# Substitutions in a nanobody against a prolyl-tRNA synthetase associated domain

The surface covered by this nanobody combined an exposed strand edge, a cluster of basic side chains and a largely hydrophobic patch beside a helix. It belonged to a prolyl-tRNA synthetase associated domain-containing protein from Eubacteriales. All structures and outcomes here were computed, and none was confirmed by experiment.

Target sequence: MNMDTEKRVYETLDLLEIKYYKHEHIPVYTIEDADKLEIDLKGMLCKNLFLRNRKGDIHYLIILDENKRLDLKELAKQIGSSSLSFASEYRLFRYLGLAPGSVSPFGLINDKEKEVIVLMDRDIASAEIVNFHPNVNNVTLELSYDDFEKFIRWQKNQYSFVDI

Starting nanobody: QVQLQESGGGLVQPGGSLRLSCAASGFTVSDFVLSWVRQAPGEGREWVSSIEPFGSEIYYADSVKGRFTIARDNVKNTLYLLMDSLKSDDTAVYYCAREDDEYEEPSWGQGTQVTVSS

Here is the predicted structure of the unmutated complex.
């Protein structure tokens, strides 16, 4: 399941001729463990949050710096949405084909109906290099922001920039 | 910081009722999926019920359908589990849980013991 999903991610990136670097490392469980890593990660380490509107008929995948915090009320105001909340694990699987512990923006390859709206924090676009944990905490994928945006455009999901 | 504190457990006879409470702090209960999970002695944790944000979707394990009711009070920032028609098989420590916003380990409470004994 997550092995098959990860394999499809690499196949898709290869098909798109996207250059990526796979960094394998020990699992990170604590802040102290992260400080002990001797991995020279360039660029921004990103996280993704899966949200829904009040009615539950619109879903958002927001991508931001791992160190930033999301204010759901401010985001809802900015994008003109009703109240936002974090989507359930059931919705994560239904719309992105992902299980808990395996969340990745590359899960968009499973959104065949292109229902998920992508929200990209502008700070990500200012980073030349972005990093994601692709479903495991012992792997980090590094790629250029331009290539990440190329992947997002290839998916055809609606996307826009937000200010977090 | 996120905190969940369960209460309302106790000893009850078969066929009896209990109401469990889970007081939440450090987050707004309506923003997250909340669950009740139980663990009987010597067994793994068993999911009991979940409620999605805004009260729009509610789910129950087959073993408790028709007997248990999950409810949320957004004013008190509290989750409830109303348990009716209790059986000895319902004996367990009951935990309140919040799904993680990054889908990692849930936030857990300390648990409250429910004992159904004749």
């Amino acid at each position: 399941m997550n092995m098959d999903t990860e394999k499809r991610v690499y196949e898709t990136l290869d098909l798109l001729e996207i250059k990526y670097y796979k960094h394998e490392h020990i699992p990170v469980y604590t802040i102290e463990d992260a400080d002990k890593l001797e991995i020279d990660l360039k660029g921004m380490l990103c996280k993704n949050l899966f949200l829904r509107n009040r009615k539950g008929d619109i879903h958002y995948l927001i991508i931001l710096d791992e160190n930033k915090r999301l204010d759901l009320k401010e985001l809802a105001k900015q994008i003109g949405s009703s109240s936002l909340s974090f989507a359930s694990e059931y919705r994560l699987f239904r719309y992105l084909g992902l299980a808990p512990g395996s969340v990745s923006p590359f899960g968009l390859i499973n959104d065949k109906e292109k229902e998920v709206i992508v929200l990209m924090d502008r700070d990500i676009a200012s980073a030349e290099i972005v990093n994601f944990h692709p479903n495991v905490n012992n792997v980090t994928l590094e790629l250029s922001y331009d290539d990440f945006e190329k992947f997002i455009r290839w998916q055809k999901n609606q996307y826009s920039f937000v200010d977090i | 910081q996120v905190q969940l504190q369960e209460s309302g457990g106790g000893l009850v006879q078969p066929g009896g009722s209990l109401r469990l409470s889970c007081a939440a702090s450090g987050f707004t209960v309506s923003d997250f999926v909340l669950s009740w999970v139980r663990q009987a002695p010597g067994e793994g944790r068993e999911w009991v019920s979940s409620i999605e944000p805004f009260g729009s979707e509610i789910y129950y394990a087959d073993s408790v359908k028709g007997r248990f009711t999950i409810a949320r009070d957004n004013v008190k920032n509290t989750l409830y589990l109303l348990m009716d028609s209790l059986k000895s098989d319902d004996t367990a420590v009951y935990y309140c849980a919040r799904e993680d916003d990054e889908y990692e380990e849930p936030s857990w409470g300390q648990g409250t013991q429910v004992t159904v004994s004749s």

Numbering ran sequentially along each chain, without an antibody scheme. Each variant was compared with the baseline, the best design up to that point.

## Variant 1: D31S and F54L

Binder Asp31, in CDR1, touched target Leu72 and shared a backbone hydrogen bond with Phe86. Binder Phe54, in CDR2, lay against target Arg54, Ser83, Leu84 and Ser85. Predicted binding was much weaker, and no reliable pose emerged. Losing the flat ring may have mattered, but the two effects could not be separated.

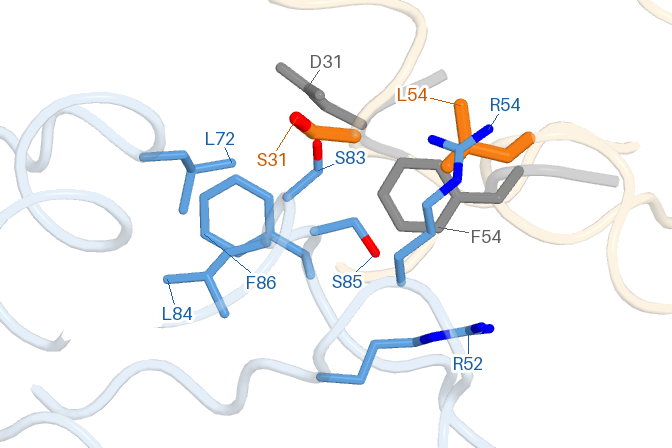
F54L and D31S near target Arg54, Leu72 and Phe86, with old side chains gray, new ones orange and target residues blue. The close-ups each come from a single predicted structure, whose polar contacts are dashed; the text follows the consensus of the predictions, so the two can differ.

## Variant 2: E52W, F54W and E102H

Binder Glu52 formed salt bridges with target Arg52 and Arg91 and a hydrogen bond with Ser88. Binder Phe54 covered the strand, and Glu102 in CDR3 touched target Lys47. The calculation strongly disfavored this set and could not place it confidently. Lost charge pairing and added bulk were both plausible causes.

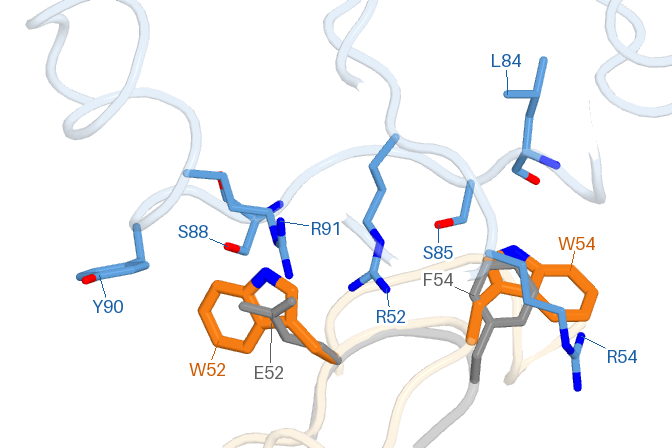
E52W and F54W near target Arg52, Arg54 and Arg91.

## Variant 3: F54G, E57S and Y103S

Besides Phe54, this variant replaced binder Glu57, which paired with target Arg52 and Arg91, and binder Tyr103. That tyrosine sat among target Phe50, Ala87, Glu89, Leu92, Pro100 and Val103. Predicted affinity was far lower, with no dependable pose, probably because two rings and an acid were removed at once.

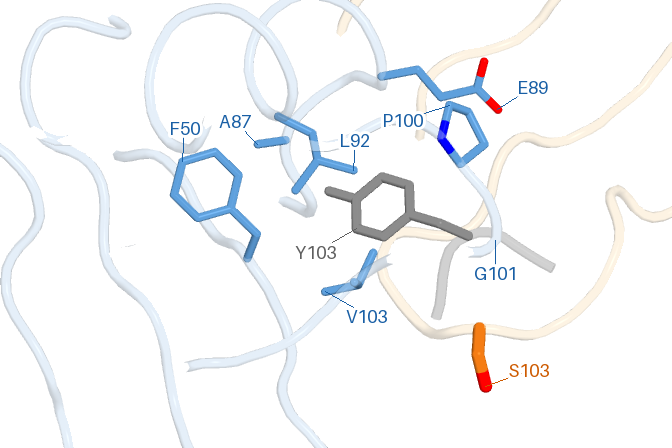
Y103S among target Phe50, Leu92, Pro100 and Val103.

## Variant 4: D101E

Binder Asp101, in CDR3, rested on target Phe86. Lengthening it was predicted to be helpful, and D101E entered the baseline. Glutamate kept that contact and also touched target Leu49. With the charge unchanged, the extra methylene probably made this nonpolar surface easier to reach.

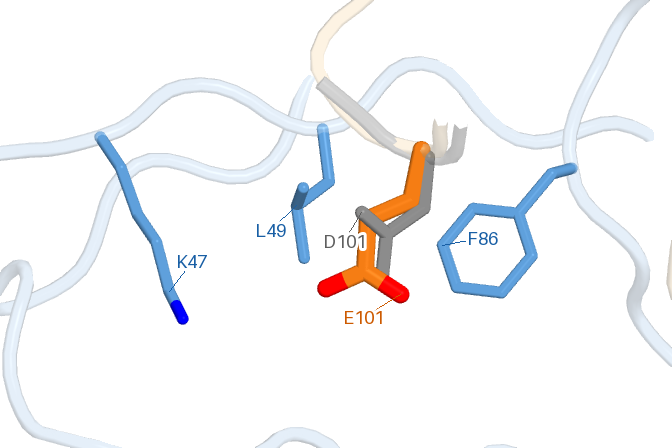
D101E beside target Lys47, Leu49 and Phe86.

## Variant 5: F32V

Binder Phe32, in CDR1, also lay against target Phe86. Predicted binding was weaker with valine, which made no lasting target contact. Binder Glu101 also lost its packing against target Leu49, as did binder Tyr103 against target Ala87, suggesting that the ring had helped seat CDR3.

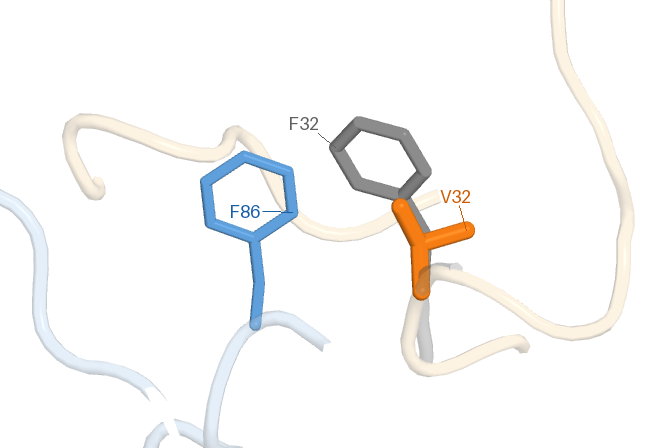
F32V beside target Phe86.

## Variant 6: E99A and Y103F

Binder Glu99, in CDR3, hydrogen-bonded to the backbone of target Glu89 but brought two negative charges together. Binder Tyr103 made hydrogen bonds to the target backbone at Phe50, Ala87 and Gly101. The calculation favored the pair, and both were carried forward. Ala99 had no persistent contact, while Phe103 kept the ring's packing, added target Ser88 and lost the hydrogen bonds. Relief of repulsion was a likely contributor, though E99A was never tested alone.

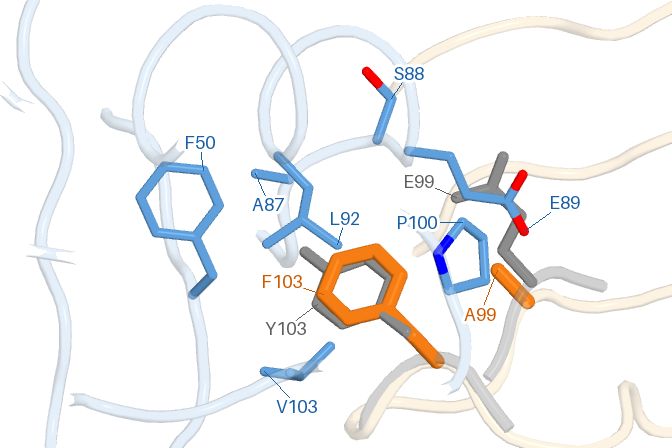
Y103F and E99A near target Phe50, Ser88 and Glu89.

## Variant 7: P53L

Binder Pro53, in CDR2, sat against target Ser85. Leucine gave lower predicted affinity. It still touched Ser85, but the nanobody shifted: its framework Trp47 met target Glu89 and Tyr90, while its Asp31 and Phe32 lost their contacts with target Leu72 and Phe86. The larger side chain may have levered CDR1 away.

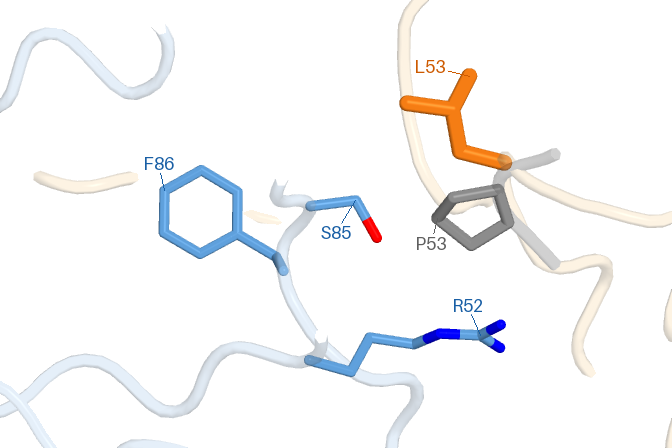
P53L near target Arg52, Ser85 and Phe86.

## Variant 8: T28I, D31N and F103Y

In the binder, Thr28 had no stable contact, Asp31 held the strand edge and Phe103 occupied the hydrophobic patch. Predicted binding was stronger, and all three substitutions joined the baseline. Ile28 remained uninvolved, Asn31 added packing against target Phe86, and Tyr103 regained its hydrogen bond to the target Ala87 backbone. Binder Tyr59 also met target Tyr90. Any of these gains could have contributed.

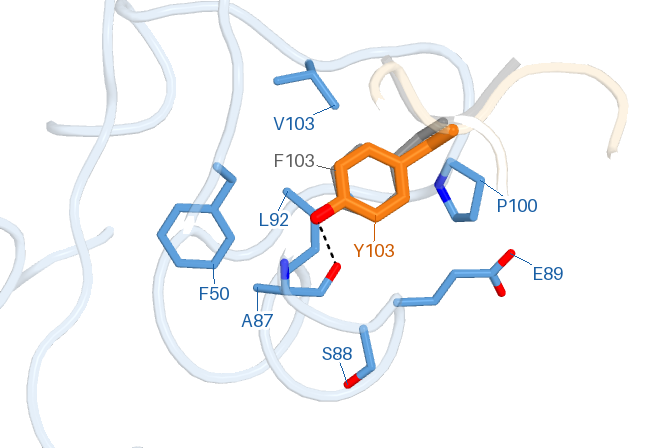
F103Y among target Phe50, Ala87 and Leu92.

## Variant 9: V33T and P53V

Binder Val33 touched target Ser88, and binder Pro53 touched target Ser85. Together the substitutions were predicted to be very harmful, leaving no trustworthy pose. A branched residue at 53 might have crowded the strand, or the new hydroxyl at 33 might have lacked a partner.

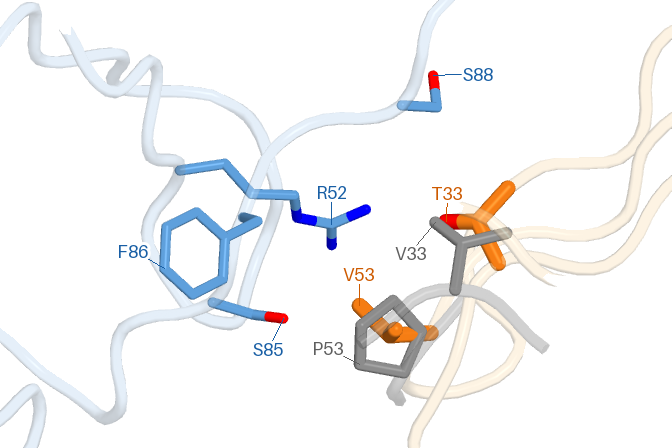
P53V and V33T near target Ser85 and Ser88.

## Variant 10: N31I

Binder Asn31 contacted target Leu72 and Phe86 and paired with the Phe86 backbone. Predicted affinity fell sharply. Isoleucine retained the backbone bond and Leu72 contact, but leaned on target Ser85 instead of Phe86. This modest rearrangement did not explain so large a loss.

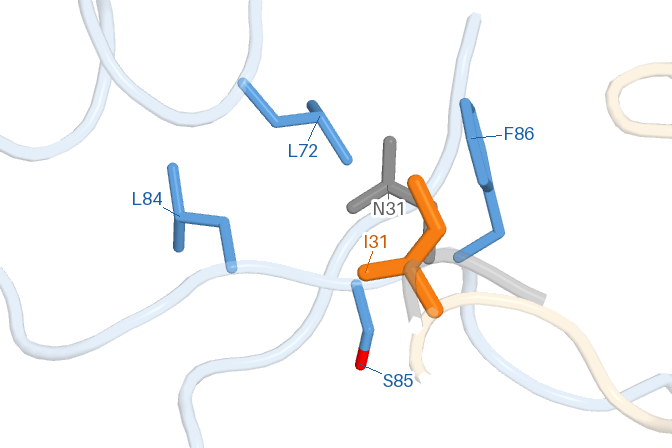
N31I near target Leu72, Ser85 and Phe86.

## Variant 11: Y59D and Y103N

Binder Tyr59 lay against target Tyr90, and binder Tyr103 filled the hydrophobic patch. The variant was heavily disfavored by the calculation, and its placement was uncertain. Short polar side chains presumably could not replace the packing of one or both rings.

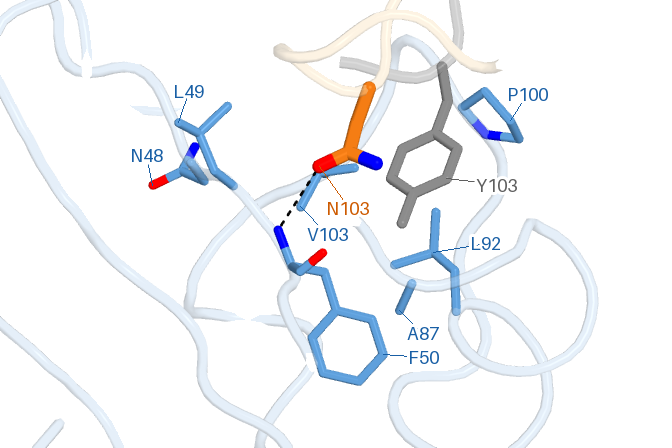
Y103N near target Phe50, Ala87 and Leu92.

## Variant 12: E101M and Y103H

Binder Glu101 touched target Leu49 and Phe86, while binder Tyr103 hydrogen-bonded to target Ala87 within the patch. Predicted binding became far weaker. In a shifted pose, Met101 made a backbone hydrogen bond with target Gly101, and His103 lay against target Tyr29, Thr30 and Ile31. These contacts apparently could not compensate for leaving the patch.

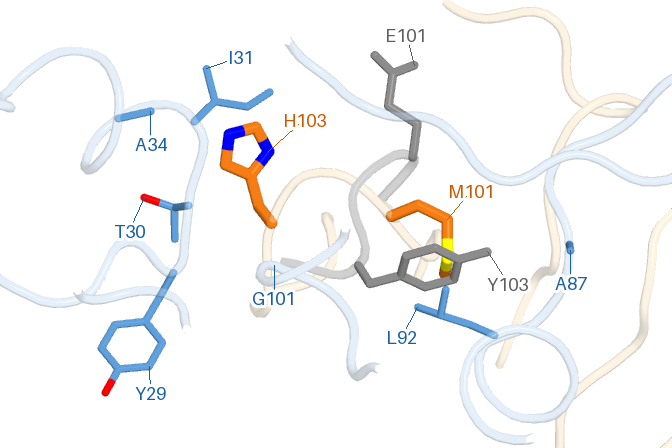
Y103H and E101M with target Tyr29, Thr30, Ile31 and Gly101.

## Variant 13: P53N and E101D

Binder Pro53 rested on target Ser85, and binder Glu101 on target Leu49 and Phe86. This pair had much lower predicted affinity. The pose moved, although Asn53 gained hydrogen bonds to Ser85 and the Phe86 backbone, and Asp101 kept both neighbors. The contacts alone did not account for the result.

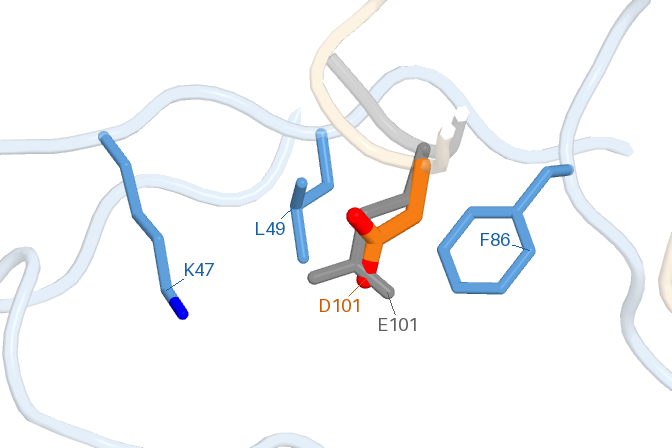
E101D beside target Lys47, Leu49 and Phe86.

## Variant 14: P53S

Binder Pro53 touched target Ser85 but had no polar side chain to offer it. Serine was favored by the calculation and entered the baseline. It hydrogen-bonded to Ser85. Its small size probably mattered too, since every variant with leucine, valine or asparagine here had fared worse, although only leucine was tested alone.

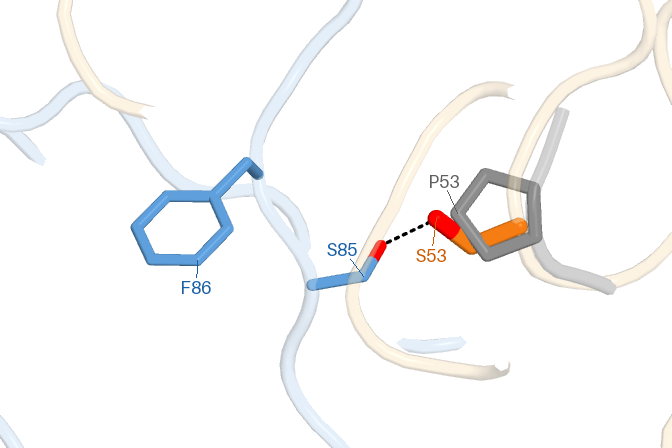
P53S beside target Ser85 and Phe86.

## Variant 15: N31W, Y59R and E104R

Binder Asn31 touched target Leu72 and Phe86, binder Tyr59 touched target Tyr90, and binder Glu104 had no regular partner. The combination was predicted to be highly harmful. Trp31 kept the backbone bond but lost packing against Phe86, Arg59 lost Tyr90, and Arg104 only grazed target Tyr29. Hydrogen bonds gained elsewhere did not compensate. Lost packing, or added positive charge near a basic surface, may have been responsible.

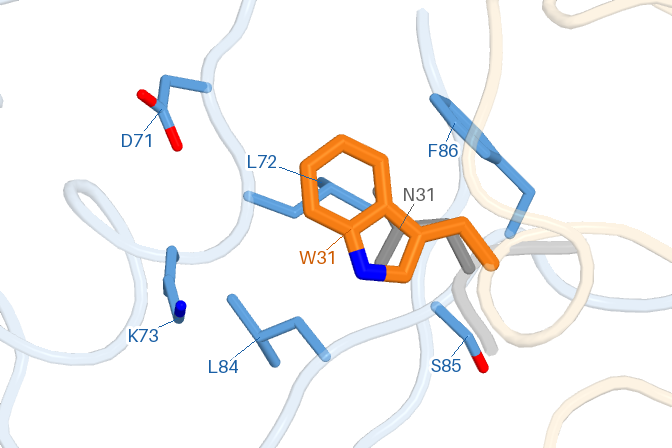
N31W near target Leu72, Lys73 and Phe86.

## Variant 16: Y103S

Binder Tyr103 spanned the patch formed by target Phe50, Leu92, Pro100 and Val103. With serine as the only change, predicted binding was much weaker and no convincing pose remained. This isolated the tyrosine's importance and suggested that a hydroxyl without the ring was insufficient.

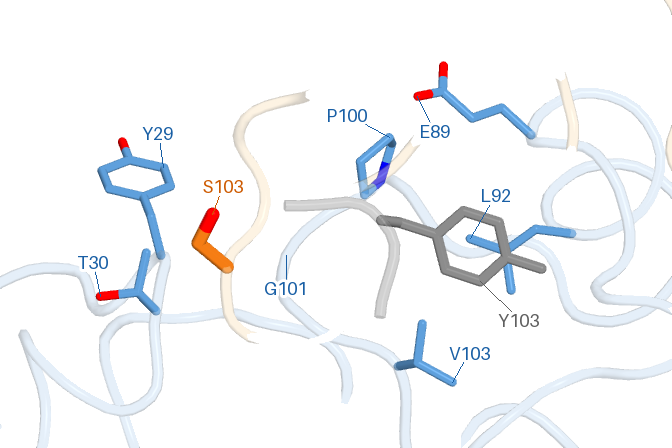
Y103S near target Glu89, Leu92 and Pro100.

## Variant 17: E57Y

Binder Glu57 formed salt bridges with target Arg52 and Arg91. Tyrosine lowered predicted affinity greatly, and the complex could not be modelled with confidence. A neutral ring probably could not stand in for a carboxylate facing two arginines, even with binder Glu52 still present.

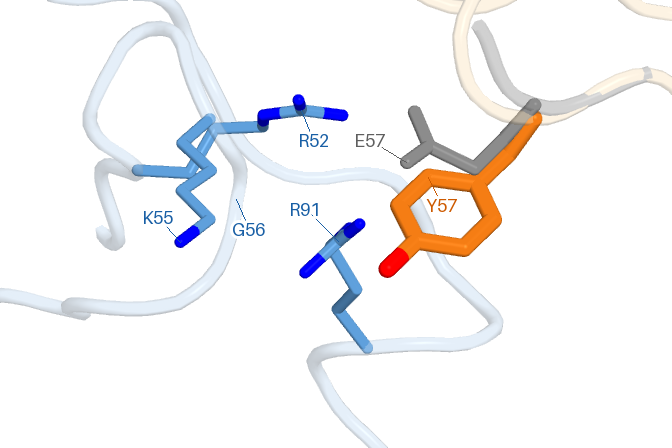
E57Y near target Arg52, Lys55 and Arg91.

## The final design and what the predictions favored

Variant 14 was the best overall, carrying T28I, D31N, P53S, E99A and D101E, with position 103 back at tyrosine. Its interface was modelled confidently, and its predicted binding was far stronger than that of the starting nanobody.

Final nanobody: QVQLQESGGGLVQPGGSLRLSCAASGFIVSNFVLSWVRQAPGEGREWVSSIESFGSEIYYADSVKGRFTIARDNVKNTLYLLMDSLKSDDTAVYYCARADEEYEEPSWGQGTQVTVSS

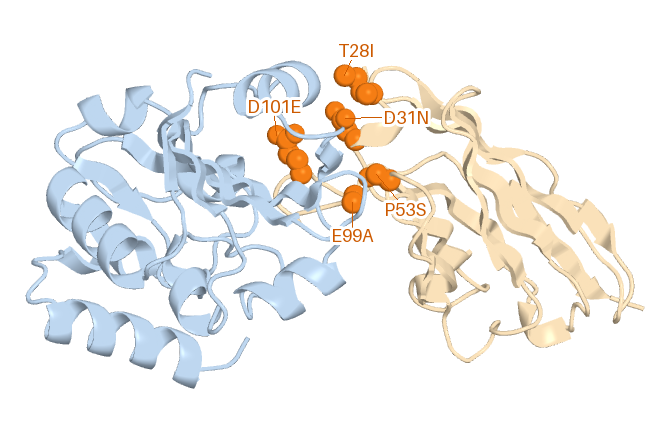
The final complex, with the target pale blue, the binder pale orange and side chains that differ from the start as orange spheres.

The predictions favored a binder with tyrosine or phenylalanine at 103 for the hydrophobic patch, and an acid at 57, probably also at 52, for target Arg52 and Arg91. Around target Phe86, they favored binder Phe32, Glu101 and a compact polar residue such as Asn31. A small hydrogen-bonding serine suited binder position 53, opposite target Ser85. Support for binder Val33, Phe54, Tyr59 and an uncharged residue at 99, near target Glu89, came only from combined substitutions.

The calculations argued against shrinking the binder's rings at 32 and 103, placing bulky hydrophobic residues at 31 or 53, and giving up the negative charge that faced the target's arginines.